# Designing a minibinder for cobyrinic acid A,C-diamide synthase

The target is cobyrinic acid A,C-diamide synthase from Enterobacteriaceae.

Target sequence: MAIYAECGGLMYLGSTLEDSGGEIHQMANIIPGHSKMGKRLTRFGYCEAQAMQPTLLAVPGEIVRGHEFHYSDFIPETPAVMACRKVRDGRVLQEWAGGWQTGNTFASYLHVHFAQRPEMLQHWLAAARRVL

Starting binder: MIEEIREMLKKIRVDPYPVQADVDEDLQLTASINYDGEPYGVGSRVEDKGSIEEAVEEVRLELEDVRNFFLRMEAAQ

Predicted complex (target, then binder):
């Protein structure tokens, strides 16, 4: 099964979620890591994510464009698979690591608009065909 | 101070999309445009930028980035 998840989906697939009241909830535990809700926007706006290894949506070097807007942090237990950047007028304004993958499951905070690159959907469908 | 920031935010235009913007008690600015039924938000904090003017300008620039991305997507279709 090939699973793609964004934002709240990442938090669901993680190990634990600490809500705004400080209560810790057990989650699906598929993507090792711990989410915490806060009051402060962590990251927001248009950004680009470059695959640093084979991923569900992109081969190494390919760029996925999208948007983040979240008040949570995800503390991963595995390395991220994407190099994320906020770029304006050819300048890199901010860099961070994002996107996490276990087997055929990929999750991130990035909201992706699939019309940008139809091959992203093709990569996902190819991954789904390889599994069972 | 909050009303001053709201008035500055009301002046932001990123045509063709309508803008929604506000500021909270901690001087965190948020704004969004709707695209295809979904809100796409940006933000800034006065504390992080060092002035009201810089925080509002960052919101404007972030909204322009989102608007421009959607315009490019539509032009490619």
């Amino acid at each position: 099964m090939a699973i793609y998840a964004e934002c709240g989906g990442l938090m669901y697939l993680g190990s634990t979620l600490e809500d705004s009241g400080g209560e810790i909830h057990q989650m699906a535990n598929i993507i090792p890591g711990h989410s915490k809700m806060g009051k402060r926007l962590t990251r927001f706006g248009y950004c680009e994510a470059q695959a640093m290894q084979p991923t569900l949506l992109a081969v190494p070097g390919e760029i996925v464009r999208g948007h983040e807007f979240h008040y949570s942090d995800f503390i991963p237990e595995t390395p991220a698979v994407m190099a994320c950047r906020k770029v304006r007028d050819g300048r890199v304004l901010q860099e961070w690591a994002g996107g996490w993958q276990t087997g055929n499951t990929f999750a991130s905070y990035l909201h992706v608009h699939f019309a940008q690159r139809p091959e992203m959907l093709q990569h996902w469908l190819a991954a789904a065909r390889r599994v069972l | 101070m909050i009303e001053e920031i709201r008035e500055m935010l009301k002046k932001i235009r990123v045509d063709p999309y309508p803008v929604q913007a506000d500021v909270d008690e901690d001087l965190q600015l948020t704004a969004s445009i709707n695209y295809d039924g979904e809100p796409y938000g940006v933000g800034s904090r006065v504390e992080d930028k060092g002035s009201i003017e810089e925080a509002v300008e960052e919101v404007r620039l972030e909204l322009e980035d989102v608007r421009n991305f959607f315009l490019r997507m539509e032009a490619a279709q």

Nothing here is measured in an assay; every structure and every effect on binding is a model's prediction.

## 1. Glutamine 28

After Gln28→Phe, is the binder predicted to bind more or less avidly?

Prediction: Far less avidly, it seems.

On the binder's second strand, Gln28 hydrogen-bonds to the backbone of target Lys39 and Leu41. Phenylalanine cannot make those bonds, which may explain why no reliable complex emerges. The starting design remains the reference, the best so far and the base for each new variant.

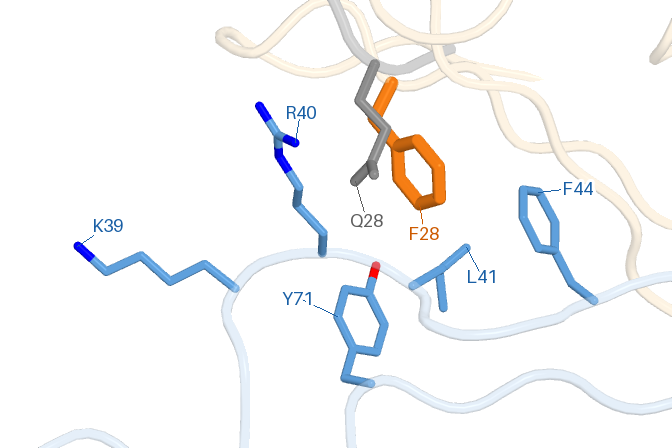
Gln28→Phe, with the old side chain gray, the new one orange, and target residues including Lys39, Arg40 and Leu41 blue. Here and below, any dashes link polar atoms that lie close in one sampled model; the description keeps to bonds found in a majority of the models.

## 2. Positions 42, 62, 66 and 72

How should a variant with Val42→Ile, Glu62→Lys, Val66→Ile and Arg72→Ile rank in binding?

Prediction: Far below the reference.

The model cannot place this binder with confidence. Three of the original residues only graze the target, but Glu62, on the second helix, forms salt bridges with target Lys86 and Arg88. Its charge reversal is the leading suspect, though not isolated here.

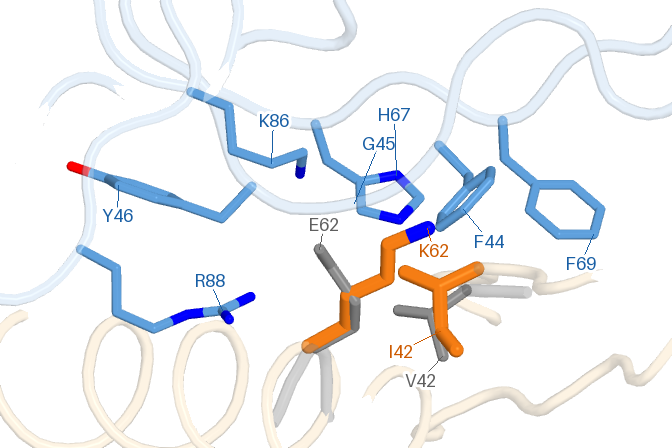
Glu62→Lys and Val42→Ile overlaid on the reference pose, with target Phe44, Lys86 and Arg88.

## 3. Positions 43, 61, 70 and 72

True or false: Gly43→Phe, Leu61→Asp, Phe70→Leu and Arg72→Val would together cost some binding.

Prediction: True, much of it is lost.

No convincing bound arrangement is found. Binder Gly43 lies close to target Leu41 and Phe44, where a ring may not fit, and binder Leu61 rests against target Arg88. The blame cannot be pinned on one mutation.

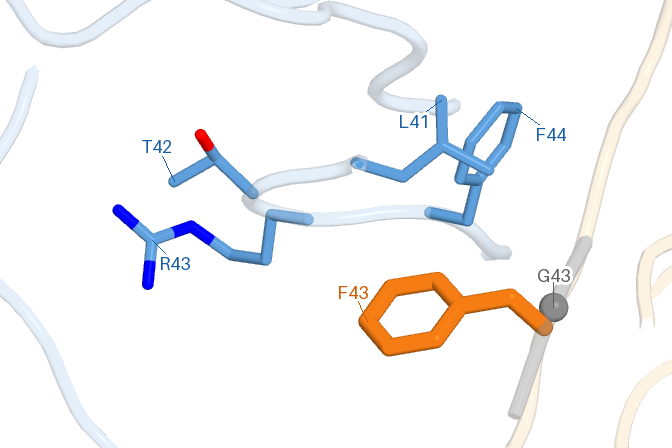
Gly43→Phe beside target Leu41, Thr42, Arg43 and Phe44.

## 4. Positions 45, 58, 61 and 70

Might a variant with Arg45→Gln, Glu58→Lys, Leu61→Ser and Phe70→Tyr be expected to bind more poorly?

Prediction: Yes, much poorer binding is expected.

Binder Glu58 and Leu61 both sit by target Arg88. Lysine would bring a repelling charge there, and serine would offer less surface than leucine. Both explanations are tentative, since the mutations come together and yield no dependable structure.

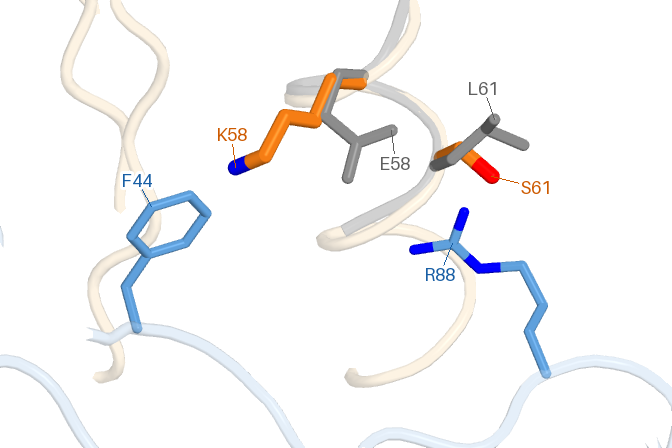
Glu58→Lys and Leu61→Ser superimposed on the reference pose, near target Phe44 and Arg88.

## 5. Glutamate 62

Relative to the reference, would Glu62→Lys alone be expected to raise or lower binding?

Prediction: Lower it sharply, most likely.

Binder Glu62 lies against target Phe44 while pairing with target Lys86 and Arg88. Lysine presumably turns that attraction into repulsion. This mutation is enough to leave the model without a credible complex, so it could account for variant 2 by itself.

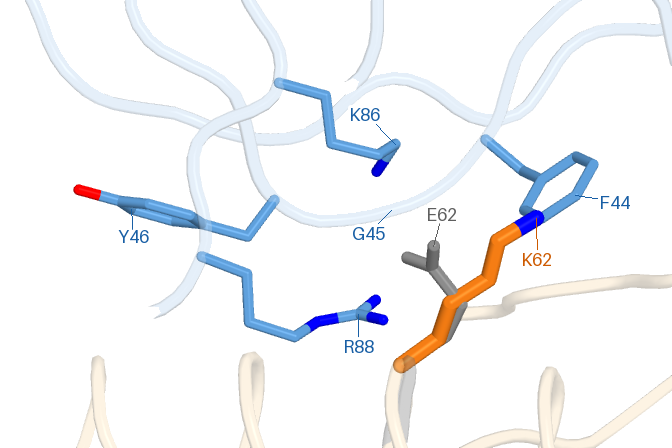
Glu62→Lys laid onto the reference pose, among target Phe44, Lys86 and Arg88.

## 6. Arginine 45

After Arg45→Phe, does the modelled binder hold on more or less avidly?

Prediction: More avidly, it seems.

On the third strand, binder Arg45 puts a positive charge next to target Arg40. Phenylalanine keeps that contact without the charge and also reaches target Leu41. Less repulsion and more hydrophobic contact probably outweigh binder Tyr35 losing touch with target His113. This variant becomes the reference.

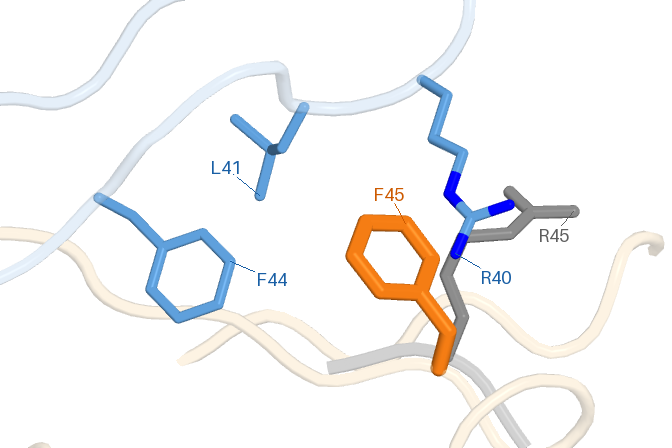
Arg45→Phe with target Arg40, Leu41 and Phe44.

## 7. Positions 45, 58, 62 and 69

Where should a variant with Phe45→Leu, Glu58→Arg, Glu62→Gln and Phe69→Tyr rank in binding?

Prediction: Far below the reference.

In the reference, binder Glu58 and Glu62 both pair with target Arg88, and Glu62 also with target Lys86. Reversing one charge and neutralizing the other plausibly explains why the binder finds no settled position, although the changes to its two rings may contribute.

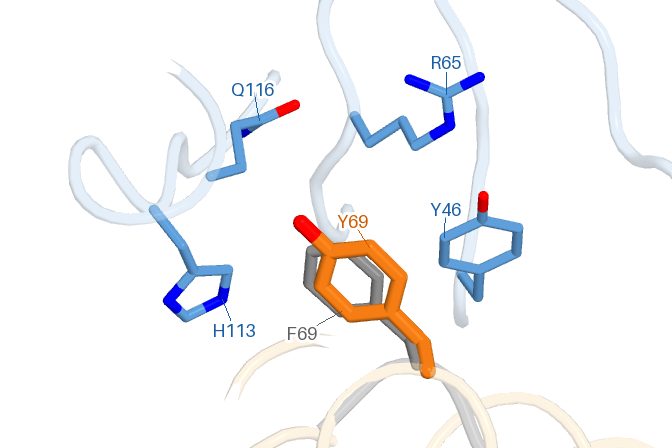
Phe69→Tyr overlaid on the reference pose, with target Tyr46, Arg65 and His113.

## 8. Phenylalanine 45

True or false: Phe45→Ala would cost the binder some of its binding.

Prediction: True, binding is lost.

Phenylalanine covers target Arg40 and Leu41, whereas alanine only brushes Arg40. Other contacts shift too, and binder Asp26 and Glu58 lose their salt bridges. Since alanine is also uncharged, the ring appears to offer more than relief from repulsion. Phe45 stays.

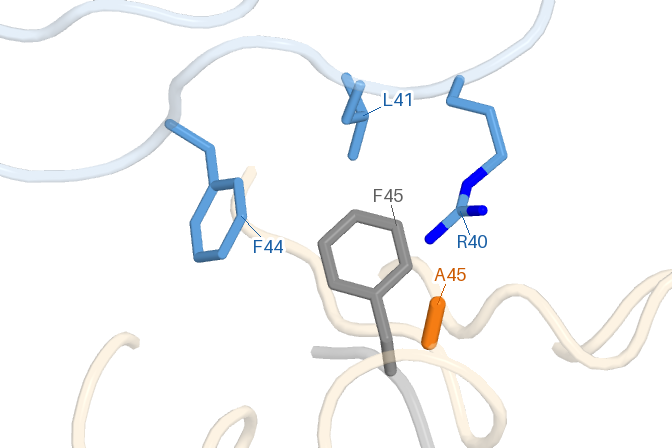
Phe45→Ala next to target Arg40, Leu41 and Phe44.

## 9. Positions 48 and 69

Might Asp48→Glu with Phe69→Leu be expected to weaken binding?

Prediction: No; binding should be similar.

Binder Glu48 preserves the salt bridge to target Arg40. Binder Leu69 still meets target Tyr46 and Arg65, trading His113 for Gly66. Each replacement keeps the original's general character, acidic or hydrophobic, which is probably why both are tolerated. Neither is carried forward.

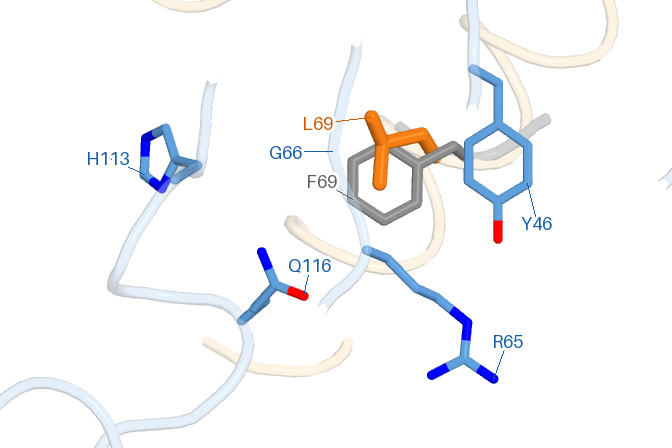
Phe69→Leu with target Tyr46, Arg65, Gly66 and His113.

## 10. Positions 35 and 73

Would Tyr35→Trp with Met73→Leu be expected to raise or lower binding?

Prediction: Neither; binding would likely be unchanged.

Binder Tyr35 has no steady contact in this reference, and tryptophan only skims target His113. Binder Leu73 touches target His113 and Gln116, just as methionine does. The interface hardly changes, and the reference stands.

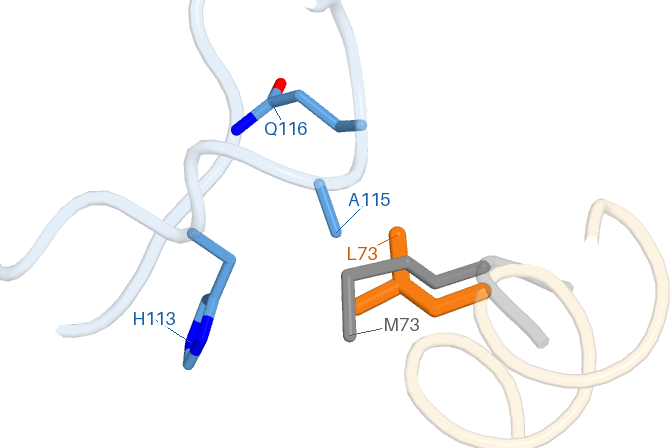
Met73→Leu beside target His113, Ala115 and Gln116.

## 11. Aspartate 26

After Asp26→Val, is binding predicted to be more or less avid?

Prediction: Much less avid, it seems.

Asp26, in a binder loop, forms a salt bridge with target Lys39; with valine, no trustworthy complex appears. That bridge also disappears in variant 8 at a smaller cost, so the branched, hydrophobic side chain may additionally disturb the loop.

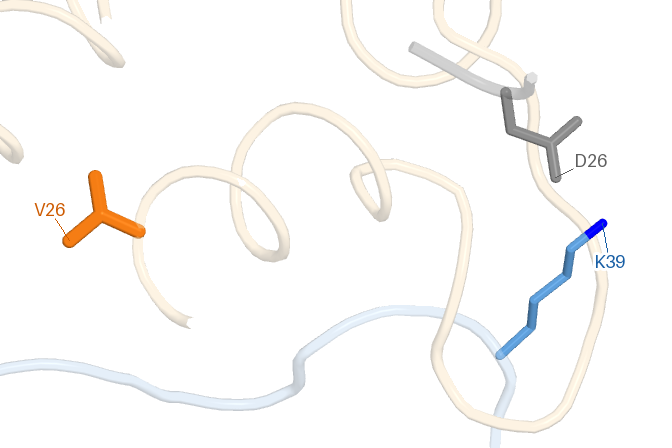
Asp26→Val placed on the reference pose, with target Lys39.

## 12. Tyrosine 40

How should the binder's Tyr40→Arg variant rank in binding?

Prediction: Level with the reference.

The tyrosine leans on target His67 and His113, while arginine keeps only His67. Binder Tyr35 regains His113, and several other contacts lapse, including the bridge from binder Asp26 to target Lys39. That bridge therefore looks dispensable in itself. The mutation is not kept.

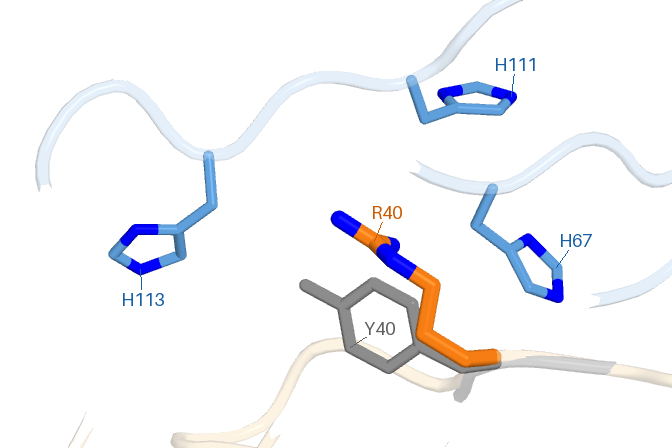
Binder Tyr40→Arg with target His67, His111 and His113.

## 13. Methionine 73

True or false: Met73→Gln would cost some binding.

Prediction: False; binding is retained at about the same level.

Near the end of the second helix, glutamine keeps methionine's contact with target Gln116 but gives up His113. This position apparently accepts a polar side chain of similar length. The reference keeps Met73.

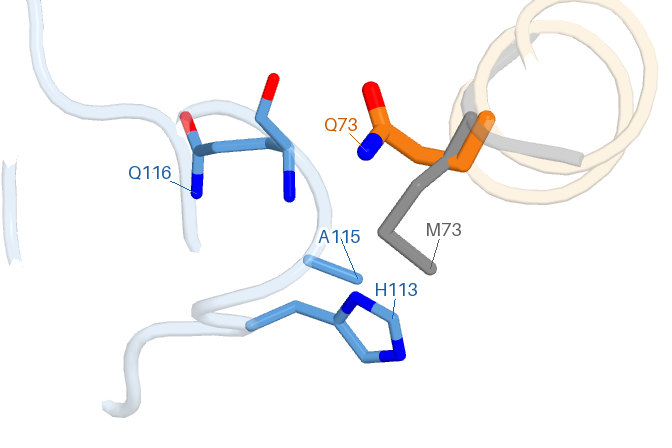
Met73→Gln near target His113, Ala115 and Gln116.

## 14. Glutamine 28 revisited

Might the Gln28→Trp variant be expected to bind more poorly?

Prediction: Yes, far poorer binding is expected.

Tryptophan lies against target Arg40 and Leu41 but lacks glutamine's hydrogen bond to the Leu41 backbone. Binder Phe45 also loses Leu41, and binder Asp26 and Glu58 lose their salt bridges. Together with variant 1, this suggests the site needs a slim hydrogen-bonding side chain.

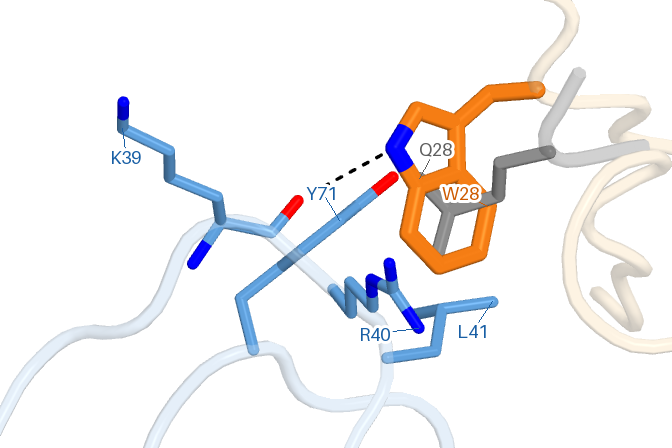
Gln28→Trp with target Lys39, Arg40, Leu41 and Tyr71.

## 15. Glycine 43

Relative to the reference, would Gly43→Glu be expected to raise or lower binding?

Prediction: Lower it greatly, most likely.

Glycine makes only glancing contact with target Leu41 and Phe44, yet glutamate leaves the binder's placement uncertain. Having no side chain may let the third strand approach the target closely, a reading that also fits the phenylalanine in variant 3.

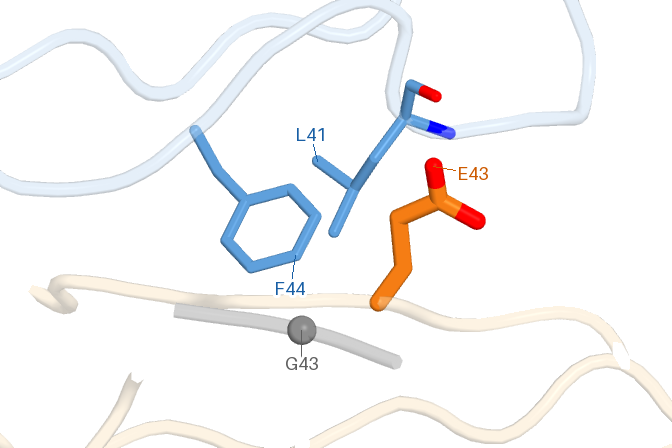
Gly43→Glu beside target Leu41 and Phe44.

## 16. Positions 69 and 72

After Phe69→Trp and Arg72→Asp, is the binder predicted to bind more or less avidly?

Prediction: More avidly, it seems.

Binder Trp69 keeps target Tyr46 and Arg65, and spreads onto Gly66 and His67 in place of His113. Binder Arg72 merely grazes target Tyr46, whereas Asp72 forms a salt bridge with target Arg65. Elsewhere, binder Tyr35 and Asp36 engage His113, while binder Asp26 and Val66 each lose a contact. The broader ring, the complementary charge or both could explain the gain. This variant becomes the reference.

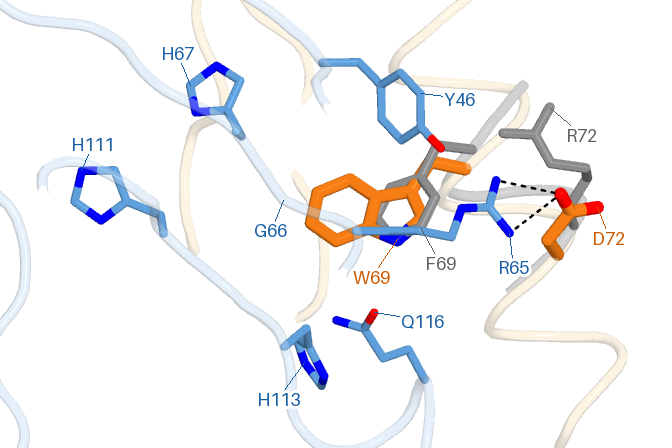
Phe69→Trp and Arg72→Asp with target Tyr46, Arg65, Gly66 and His67.

## 17. Positions 42, 47, 61 and 72

How should a variant with Val42→Met, Glu47→Asp, Leu61→Tyr and Asp72→Tyr rank in binding?

Prediction: Far below the reference.

Binder Tyr72 cannot keep the salt bridge to target Arg65, and the longer Met42 might crowd target Phe44, Gly45 and Phe69. With no well-defined complex to inspect, the cause remains open.

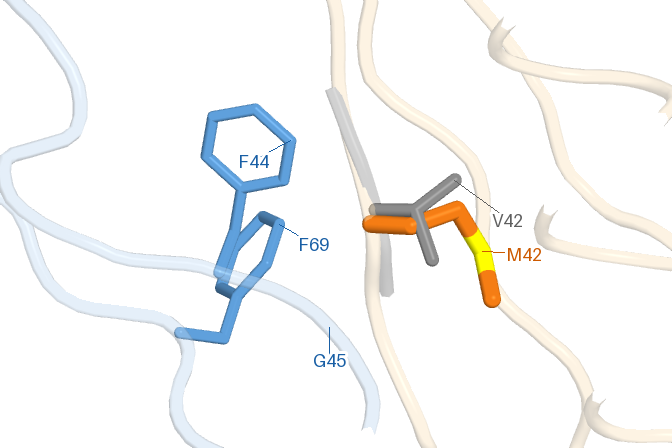
Val42→Met near the target's Phe44, Gly45 and Phe69.

## 18. Positions 30, 36, 41 and 73

True or false: Thr30→Ile, Asp36→Gly, Gly41→Pro and Met73→Glu would cost some binding.

Prediction: True, binding weakens.

Binder Ile30 and Pro41 both settle against target Phe69, Pro41 keeps the backbone hydrogen bond to target His67, and Glu73 pairs with target Arg117. However, binder Asp36's hydrogen bond to target His113 goes, and binder Val66 and Asp72 lose some packing. These mixed changes do not clearly explain the decline. None of the mutations is kept.

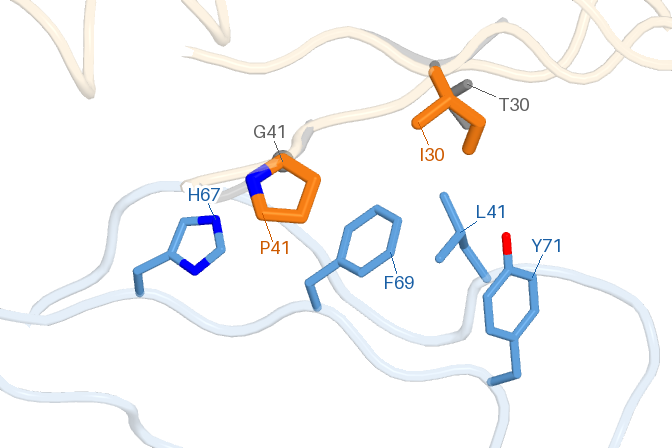
Gly41→Pro and Thr30→Ile with target Leu41, His67, Phe69 and Tyr71.

## 19. Positions 8, 15, 48 and 73

Would Met8→Leu, Asp15→Pro, Asp48→Ser and Met73→Leu be expected to raise or lower binding?

Prediction: Raise it, most likely.

Binder Ser48 gives up the salt bridge to target Arg40, and neighboring Glu47 takes it over. Binder Leu73 keeps methionine's contacts, while Asp36 loses its hydrogen bond to target His113. Binder Leu8 and Pro15 make no steady target contact, though proline might stiffen its loop. The contacts offer no clear reason for the gain. All four mutations are carried forward.

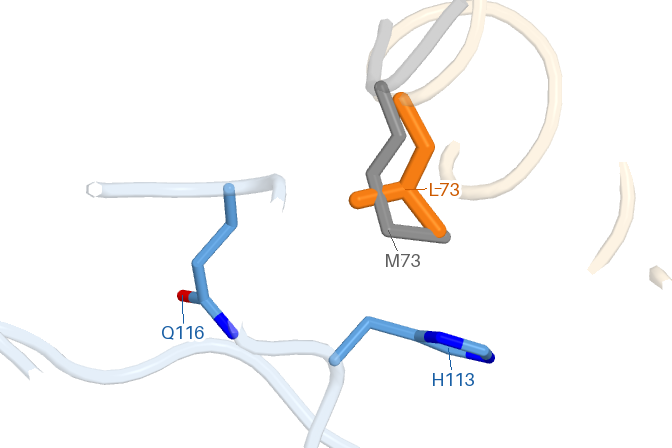
Met73→Leu against target His113 and Gln116.

## The resulting design

Variant 19 is the best overall, with predicted binding far better than the starting design's. It carries Met8→Leu, Asp15→Pro, Arg45→Phe, Asp48→Ser, Phe69→Trp, Arg72→Asp and Met73→Leu.

Final binder: MIEEIRELLKKIRVPPYPVQADVDEDLQLTASINYDGEPYGVGSFVESKGSIEEAVEEVRLELEDVRNWFLDLEAAQ

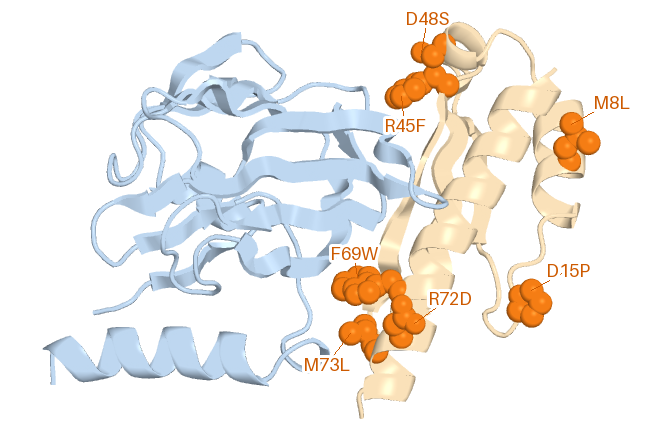
The final complex, with the target pale blue, the binder pale orange, and side chains that differ from the start as orange spheres.

## What this target wants from a binder

The predictions favor acidic side chains facing the target's basic ones. Binder Glu62, paired with target Lys86 and Arg88, has the clearest support. In the final model, binder Glu58 and Asp65 also pair with target Arg88, Asp72 with target Arg65, and Glu47 with target Arg40.

They favor aromatic rings at two binder sites: Phe45 against target Arg40 and Leu41, and Trp69 against target Tyr46 and Arg65, although the tryptophan's gain is seen only together with Asp72. Binder position 73 is more forgiving, accepting methionine, leucine or glutamine.

Along the binder's strands, the favored design keeps Gln28 hydrogen-bonded to the backbone of target Leu41, a backbone hydrogen bond from Gly41 to target His67, and glycine at position 43.

The predictions argue against a positive charge at binder position 45 or 62, alanine at 45, a ring at 28, a large side chain at 43 and valine at 26. Even a residue that scarcely meets the target may be hard to replace, so check the space around it before adding bulk.